# Shaping a nanobody to a helix-turn-helix protein

An arginine on a helix near the start of the target chain is the landmark of this site, with the nanobody's CDR3 gathered around it. The target is a helix-turn-helix type 11 domain-containing protein from Bacillota, possibly just one domain of it. All structures and binding changes here come from computer prediction, not from experiments.

Target sequence: MQKELLAKHLRRYHHGAENAVISRELEHTFRVSGKELRDQVNALRRAGVPIASDQNGYFYAKTEAEVRLTIQHMRNRISGISAAITGLRHSLAAFDNTQIRLPLEGGDDS

Starting nanobody: QVQLVESGGGLVQAGGSLRLSCVVSGSSLNAFFYGWYRQAPGKQRELVAAILGVDSIDYVDSVKGRFTISKDNAKKTVYLQMNSLKPEDTADYFCNLDLATPEPEEVWGQGTQVTVSS

In silico complex, binder last:
């Protein structure tokens, strides 16, 4: 039932982009982690509740345009992830060499 | 001037059933949220069943499989079918709607008492 209460709160107090609320304030209000909050927002969106977001935080959308902008931002993130996956698939070639040529050493990651 | 009137409460023996009704007057049954809350003596009010968004339905764990929320738009009515009632279901039950109006409009009913005897 917690996601339903989050939706009611956003519609009542944070209706429209001008009333967006940062994640940290919602985390405090509902006594949840940032992950729990994101999971609830995702569940609401999958249920067809128009929870929008921008650089100022979350809000209940007033307009179709606010929803469409949120959708576009999410699509852009999906495109970025897809590009990263494609790059990782290409990196597999460095491991297909039967020890003739090794990948770069002293790398940046751990 | 939207009003909600609950009915269907009463005294019932454990294992019995009741159907609560919440009739909306002064508006259509078009809401963002349709919910049933309950409040037992000395306890905080809790949301027990809700319809949200397109048709997302959820229940508090203690009533899953026993309670069913539904609505009838033509009759402007929200229902709570309560089966296999237990003494711990004893409470005042309140209907709550958050109407799909240009400005947020939340409406509460007066409540209907459900008493489940052992």
């Amino acid at each position: 039932m917690q996601k339903e209460l989050l939706a009611k709160h956003l519609r009542r107090y944070h209706h429209g982009a001008e009333n967006a609320v940062i994640s940290r304030e919602l985390e405090h209000t509902f006594r949840v982690s940032g992950k729990e909050l994101r999971d609830q927002v995702n569940a609401l969106r999958r249920a067809g509740v128009p929870i929008a977001s921008d650089q100022n935080g979350y809000f209940y959308a007033k307009t179709e345009a606010e929803v469409r902008l949120t959708i576009q931002h999410m699509r852009n993130r999906i495109s970025g992830i897809s590009a990263a996956i494609t790059g990782l698939r290409h990196s597999l070639a460095a491991f297909d060499n039967t020890q003739i040529r090794l990948p770069l050493e002293g790398g940046d990651d751990s | 001037q939207v009003q909600l009137v609950e009915s269907g409460g009463g005294l019932v023996q454990a294992g019995g059933s009741l159907r609560l009704s919440c009739v909306v007057s002064g508006s259509s049954l078009n809401a963002f949220f349709y919910g049933w809350y309950r409040q037992a003596p000395g306890k905080q009010r809790e949301l027990v069943a809700a319809i949200l968004g397109v048709d997302s339905i959820d229940y508090v764990d203690s009533v899953k499989g026993r309670f069913t929320i539904s609505k009838d738009n033509a009759k402007k009515t929200v229902y709570l079918q309560m089966n296999s009632l237990k003494p711990e279901d004893t409470a005042d039950y309140f209907c709550n709607l958050d109407l799909a109006t240009p400005e947020p409009e939340e409406v509460w009913g007066q409540g209907t008492q459900v008493t489940v005897s052992s």

Numbering runs sequentially along each chain, not by an antibody scheme. The arginine is target R11, and it shares its helical stretch with K3, E4, K8 and R12. Binder CDR1 and CDR3 meet K8 and R11, while CDR2 lies against target M1, E4, A47 and V49. Every swap is in the binder, and each mutant is compared with the parent sequence, the best design so far.

## 1. G53Y, N96K and D98E

G53 in CDR2 grazes target A47 and V49. In CDR3, N96 hydrogen-bonds to target K8 and D98 forms a salt bridge with R11. Swap in G53Y, N96K and D98E, and the binder is predicted to end up much weaker. No reliable pose emerges, and the mutant is dropped. Tyrosine may crowd the target, and lysine may repel K8, but the effects cannot be separated.

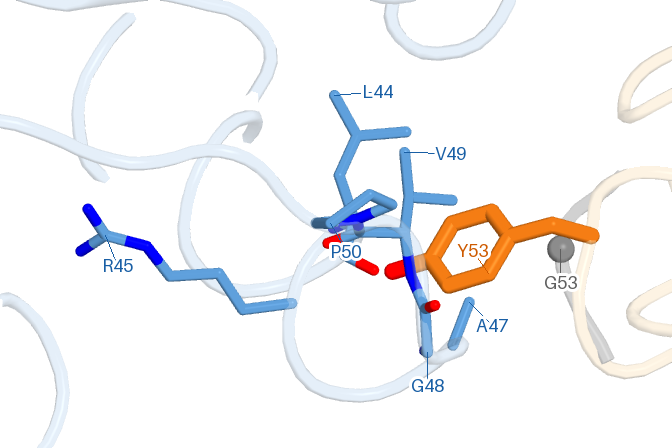
G53Y overlaid on the parent pose near target A47, G48 and V49, with the old side chain gray, the new one orange and target residues blue. Each close-up shows one of several predicted models, with close polar atoms joined by dashes; the text goes by what most predictions agree on, which may be fewer bonds.

## 2. L52I

L52 in CDR2 packs against target E4 and V49. In this binder, L52I boosts predicted binding, and it is kept. The partners are unchanged, so the contacts leave the gain unexplained. Isoleucine branches closer to the backbone, which may give a better fit or a steadier loop.

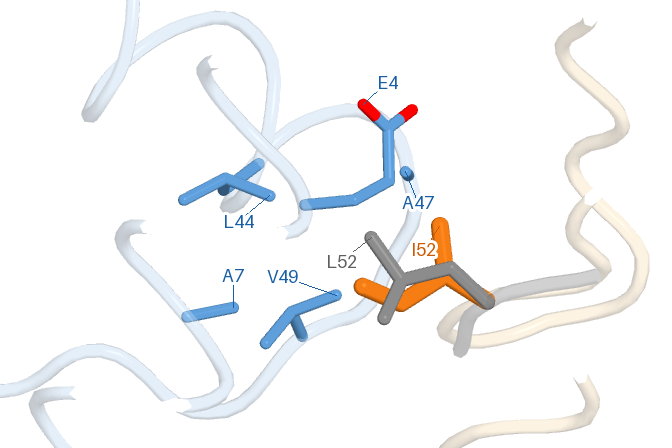
L52I beside target E4, A7, L44, A47 and V49.

## 3. F33Y

F33 in CDR1 rests against target K8. The computed outcome of F33Y is a large loss of binding, so phenylalanine stays. The mutant has no convincing placement. Tyrosine adds only a hydroxyl, which suggests that the ring's tip lacks either room or a hydrogen-bond partner.

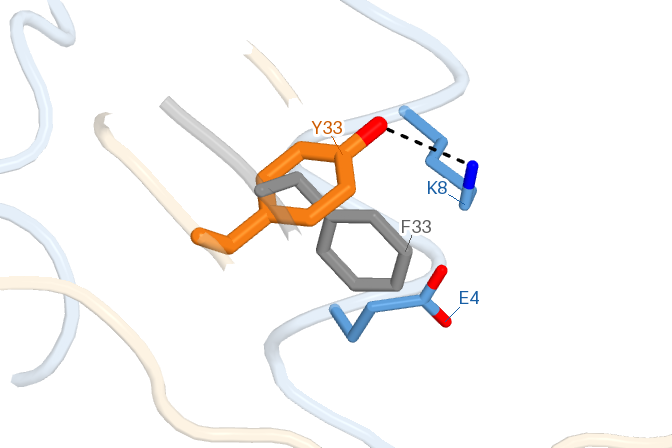
F33Y with target E4 and K8.

## 4. T101G

T101 in CDR3 only brushes target R11 in the parent sequence. If the binder undergoes T101G, its complex with the target is expected to form more readily, and the swap is carried forward. Glycine makes the same faint contact. Its backbone freedom may let the loop settle more comfortably, though the contacts do not show this.

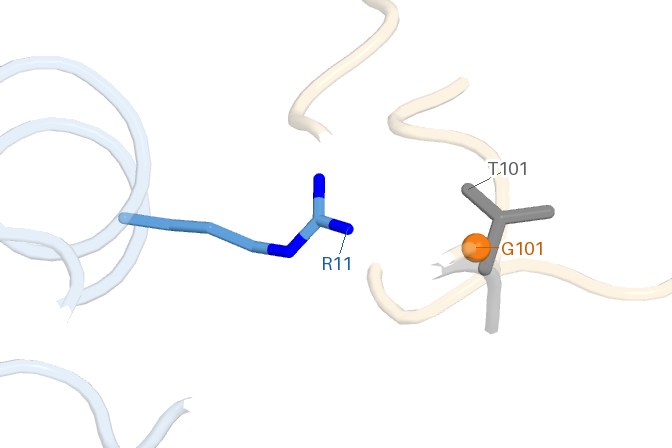
T101G next to target R11.

## 5. D58N

D58 in CDR2 packs on target M1 and E4, forming a salt bridge with K3 but sitting close to E4's like charge. Swap in D58N and the modelled binding is about that of the parent sequence, which stays. Asparagine keeps the packing and hydrogen-bonds to E4, while the salt bridge goes, as does binder V60's contact with M1. The gains and losses plausibly cancel.

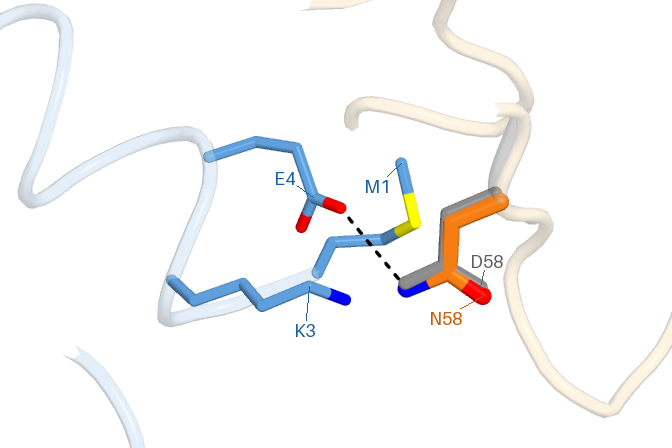
D58N among target M1, K3 and E4.

## 6. D98E

D98 in CDR3 packs on target R11 and pairs with its charge. D98E does not appreciably alter predicted binding and is not adopted. The longer acid forms salt bridges with target K8, R11 and R12 and shifts its packing to K8, which also gains a hydrogen bond from binder Y37. Extra salt bridges may earn little when a flexible, water-loving side chain must be pinned down to make them.

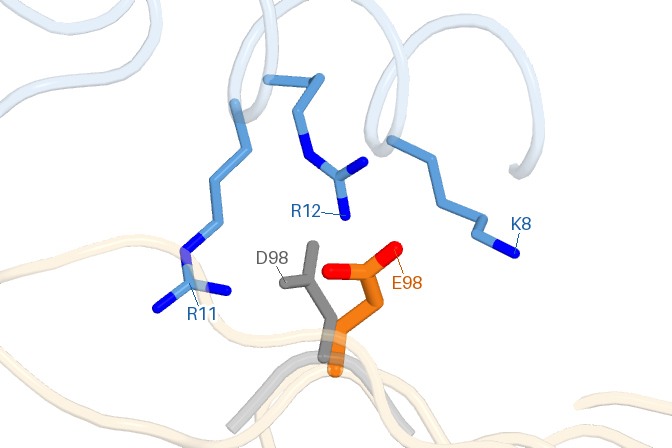
D98E facing target K8, R11 and R12.

## 7. G53D

G53 in CDR2 lies lightly against target A47, G48 and V49. The outcome of G53D is a steep predicted loss of binding, and glycine remains. No dependable pose is found. This uncharged patch may leave little room for a side chain, or the loop may need glycine's backbone angles. Either would also fit the mutant carrying G53Y.

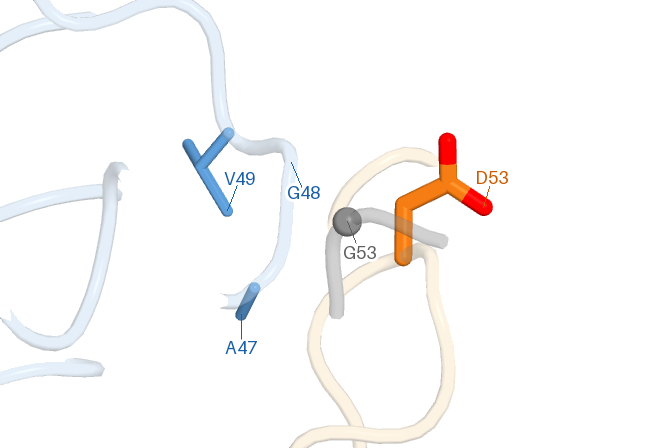
G53D beside target A47, G48 and V49.

## 8. Y59R

Y59 in CDR2 makes only marginal contact with target M1. With Y59R, the complex is expected to form far less readily, and the swap is rejected. The mutant cannot be placed with confidence, and so slight a contact does not explain why. Tyrosine may support the nanobody's own structure, or added positive charge may suit this basic site poorly.

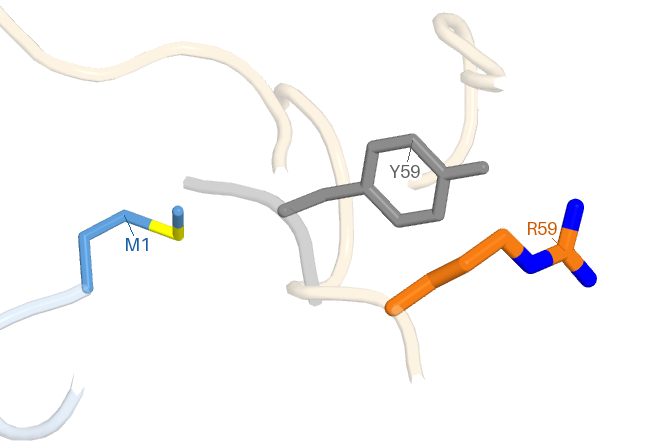
Y59R overlaid on the parent pose near target M1.

## 9. D58N, L99F and A100D

D58 in CDR2 sits against target M1 and E4 and pairs with K3. In CDR3, L99's backbone hydrogen-bonds to target R11, which A100 just grazes. Swap in D58N, L99F and A100D, and the binder is predicted to end up stronger. All three enter the parent sequence.

N58 again trades the K3 salt bridge for a hydrogen bond to E4, F99 keeps the backbone bond, and D100 packs on and hydrogen-bonds to target Y60. Binder V60 loses its packing on M1, and binder P104 its packing on R11. Since D58N alone changed little, the CDR3 swaps probably contribute, perhaps through the new bond to Y60, but neither is tested alone.

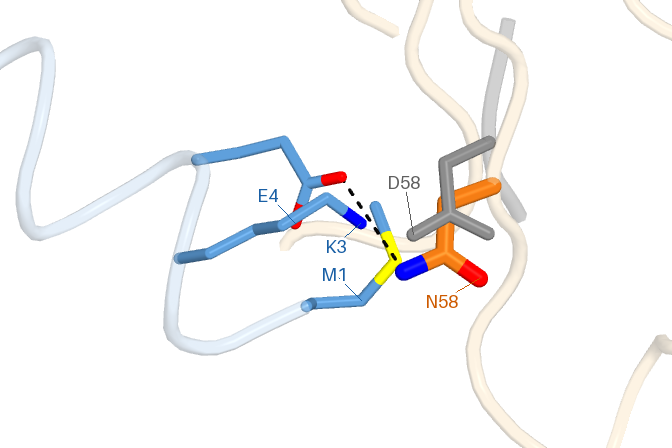
D58N with target M1, K3 and E4.

## 10. F33E, Y59R and E106W

F33 in CDR1 now packs on target E4 and K8, Y59 in CDR2 skims M1, and E106 in CDR3 forms salt bridges with K8 and R12. Together, F33E, Y59R and E106W sharply reduce predicted binding and are discarded. There is no trustworthy pose. The mutant gives up both ring packing and charge pairing, but Y59R was very damaging by itself, so the cost of the other swaps is unknown.

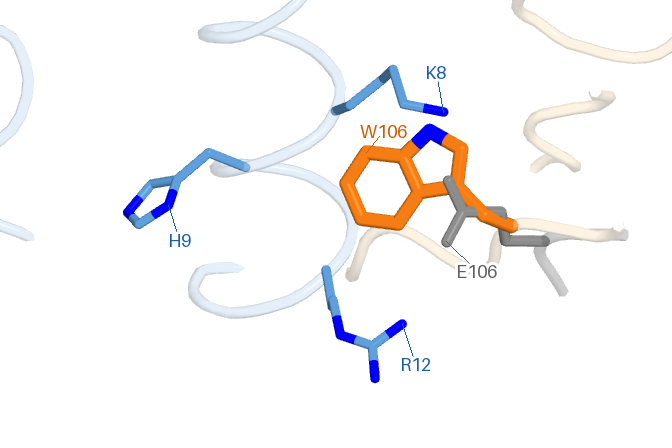
E106W overlaid on the parent pose near target K8, H9 and R12.

## 11. N58A

N58 in CDR2 packs on target M1 and E4 and hydrogen-bonds to E4. The modelled outcome of N58A is a loss of binding, so asparagine stays. Alanine keeps only the M1 packing. Aspartate and asparagine each offered packing on E4 and a polar partnership, and a methyl group is apparently too little to replace them.

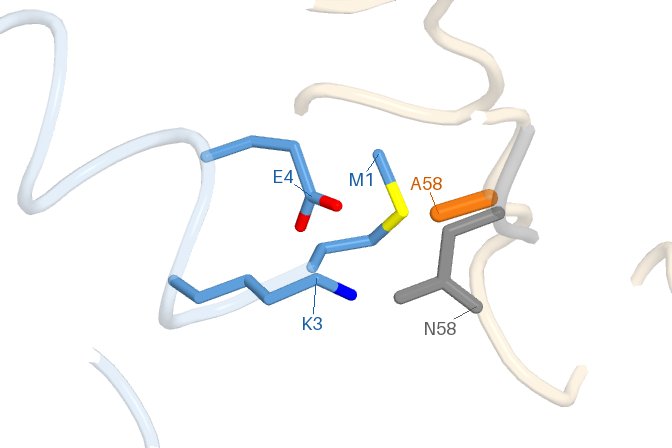
N58A beside target M1, K3 and E4.

## 12. V54R

V54 in CDR2 makes a backbone-to-backbone hydrogen bond with target A47. If the binder undergoes V54R, the complex is predicted to form about as readily, and valine is retained. Arginine preserves the bond. A main-chain contact needs no particular side chain, which probably explains why so different a residue is tolerated.

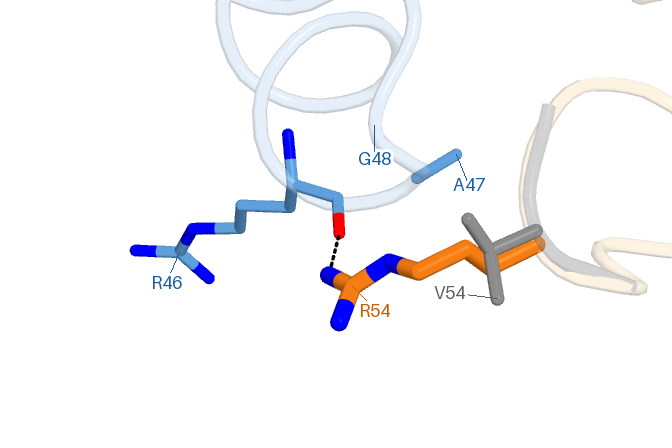
V54R alongside target R46, A47 and G48.

## 13. G101L

In the current parent sequence, G101 in CDR3 hydrogen-bonds to target R11 through its backbone. Swap in G101L and the binder is expected to end up weaker, so glycine is kept. The bond disappears, and leucine merely brushes target R11 and H15. With threonine also trailing glycine, the loop seems to sit best without a side chain here.

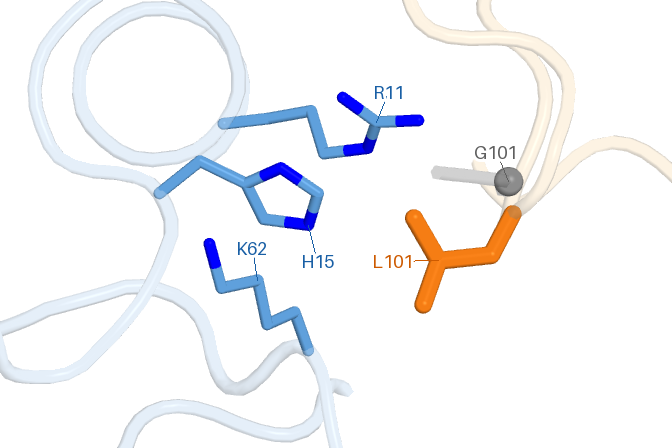
G101L near target R11, H15 and K62.

## 14. F33L

F33 in CDR1 lies against target E4 and K8. In this binder, F33L greatly reduces computed binding and is set aside. Leucine touches the same residues, but the pose shifts: binder L47 loses its packing on target L5, and binder N58 its packing on M1. Taken with F33Y, this suggests that phenylalanine's exact shape seats the binder, and that hydrophobicity or a ring alone is not enough.

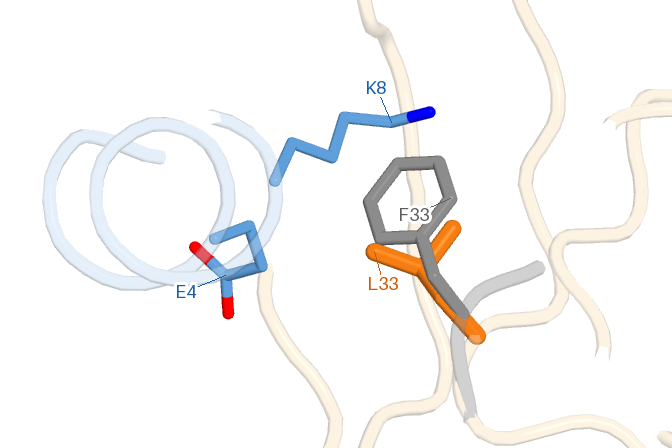
F33L against target E4 and K8.

## 15. N58G

N58 in CDR2 provides packing on target M1 and E4, plus the hydrogen bond to E4. The outcome of N58G is a large predicted loss of binding, and the parent sequence stands. Glycine scarcely reaches either residue. The decline from asparagine to alanine to glycine follows the loss of contact, first with E4 and then with M1, though a looser backbone may add to it.

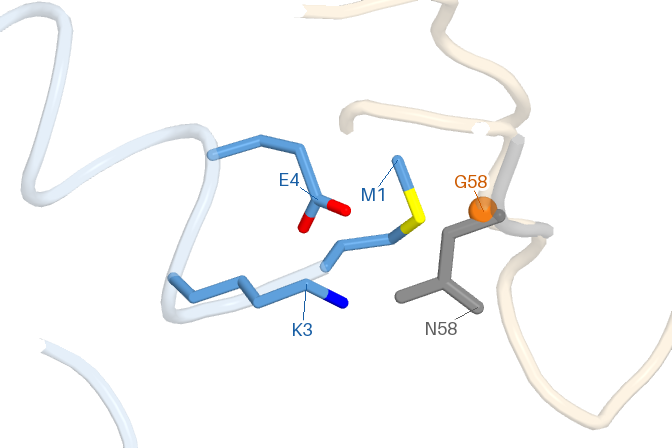
N58G near target M1, K3 and E4.

## 16. E105A

E105 in CDR3 has no persistent contact with the target. With E105A, the complex is expected to form more readily, and the swap joins the parent sequence. Alanine only grazes target R11, too little to account for the gain. Removing an unpaired charge from an acidic loop may ease internal repulsion or favor the bound shape.

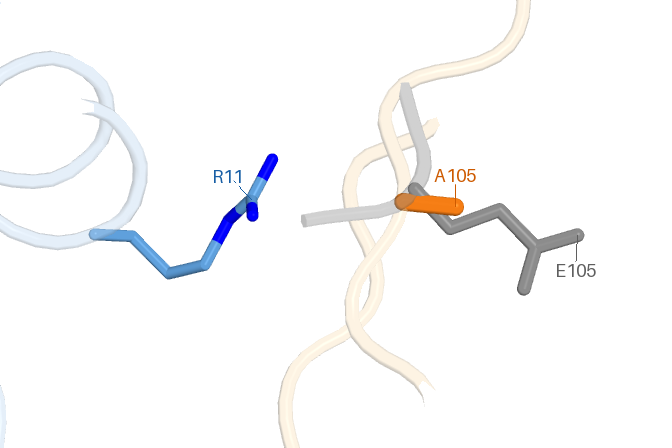
E105A near target R11.

## 17. I52R

I52 in CDR2 packs against target E4 and V49. Swap in I52R and the binder is predicted to end up far weaker, so isoleucine remains. No credible pose results. Arginine could in principle pair with E4, but a long, charged side chain probably fits badly where leucine and isoleucine nestle against V49.

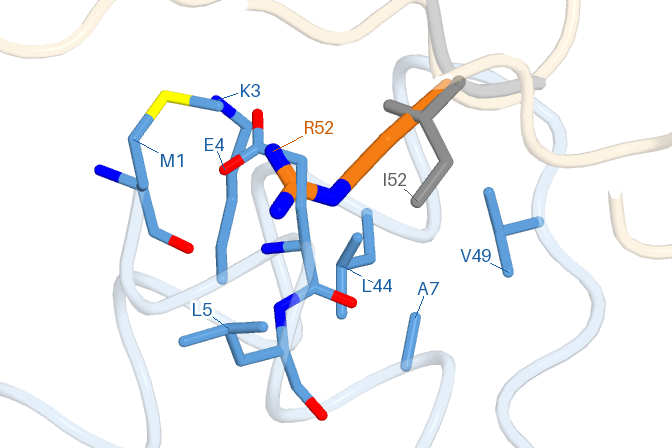
I52R overlaid on the parent pose among target K3, E4, A7, L44 and V49.

## 18. N96A

N96 in CDR3 hydrogen-bonds to target K8. N96A severely reduces predicted binding and is not kept. The mutant lacks a well-defined pose. Alanine cannot accept a side-chain hydrogen bond from K8, and neither could the lysine tried earlier, so this bond may be central to positioning the binder.

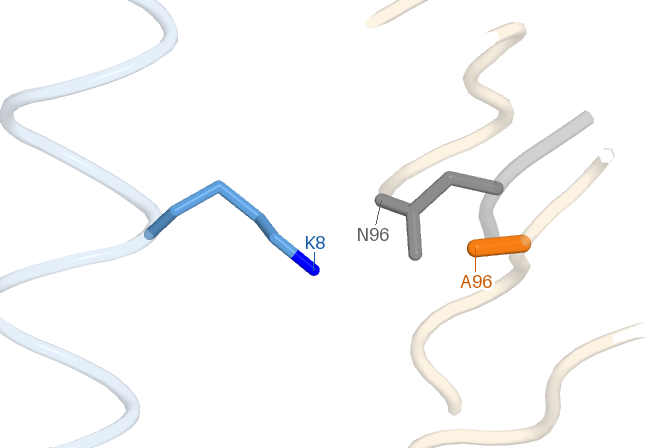
N96A with target K8.

## 19. I52F, N58D and D98E

In CDR2, I52 packs on target E4 and V49, while N58 packs on M1 and hydrogen-bonds to E4. In CDR3, D98 forms salt bridges with target K8 and R11. The computed outcome of I52F, N58D and D98E is a large loss of binding, and none is adopted.

F52 leaves V49 and packs on target K3, E4, L44 and A47. D58 regains the K3 salt bridge and the like-charge approach to E4, while E98 packs on K8 with no salt bridge. Binder Y37 gains a bond to K8 and binder S56 packs on A47, but binder F32 loses target A7 and D100 loses its bond to target Y60. Exchanges at 58 and 98 mattered little earlier, making the bulky ring a suspect, although it is never isolated.

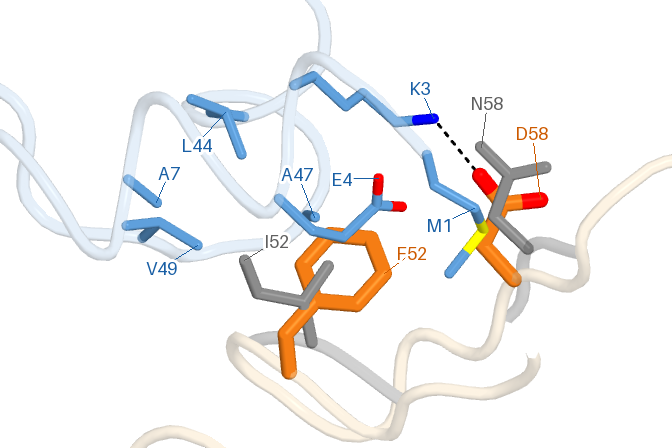
I52F and N58D among target M1, K3, E4, L44, A47 and V49.

## What the predictions favor

The best design carries L52I, D58N, L99F, A100D, T101G and E105A. It is predicted to bind far better than the starting nanobody, with a confidently modelled interface.

Final sequence: QVQLVESGGGLVQAGGSLRLSCVVSGSSLNAFFYGWYRQAPGKQRELVAAIIGVDSINYVDSVKGRFTISKDNAKKTVYLQMNSLKPEDTADYFCNLDFDGPEPAEVWGQGTQVTVSS

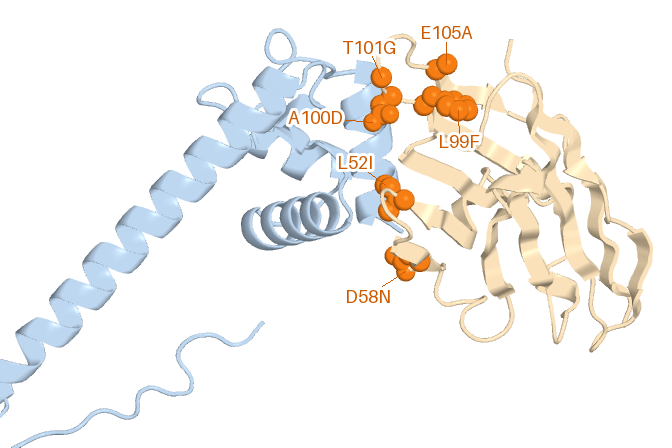
The final complex, with the target pale blue, the binder pale orange and side chains that differ from the start as orange spheres.

The predictions favor a binder that surrounds the target's K8 and R11. They call for phenylalanine at binder position 33, a hydrogen-bonding asparagine at 96, and acids at 98 and 106 facing target K8, R11 and R12. A longer acid at 98 adds nothing. Glycine at 101 and alanine at 105 suit CDR3, while D100, introduced alongside F99, reaches target Y60. Binder F32, L47 and P104 supply further packing but are untested.

In CDR2, the models prefer a compact, branched hydrophobic residue at 52 against target V49, and a short polar side chain at 58 that reaches target M1 and E4. Position 54 contributes through its backbone and tolerates arginine. Best avoided are charge and probably extra bulk at 52, side chains at 53, tyrosine or leucine at 33, arginine at 59, leucine at 101, and trimming 58 or 96 to residues that cannot reach their partners.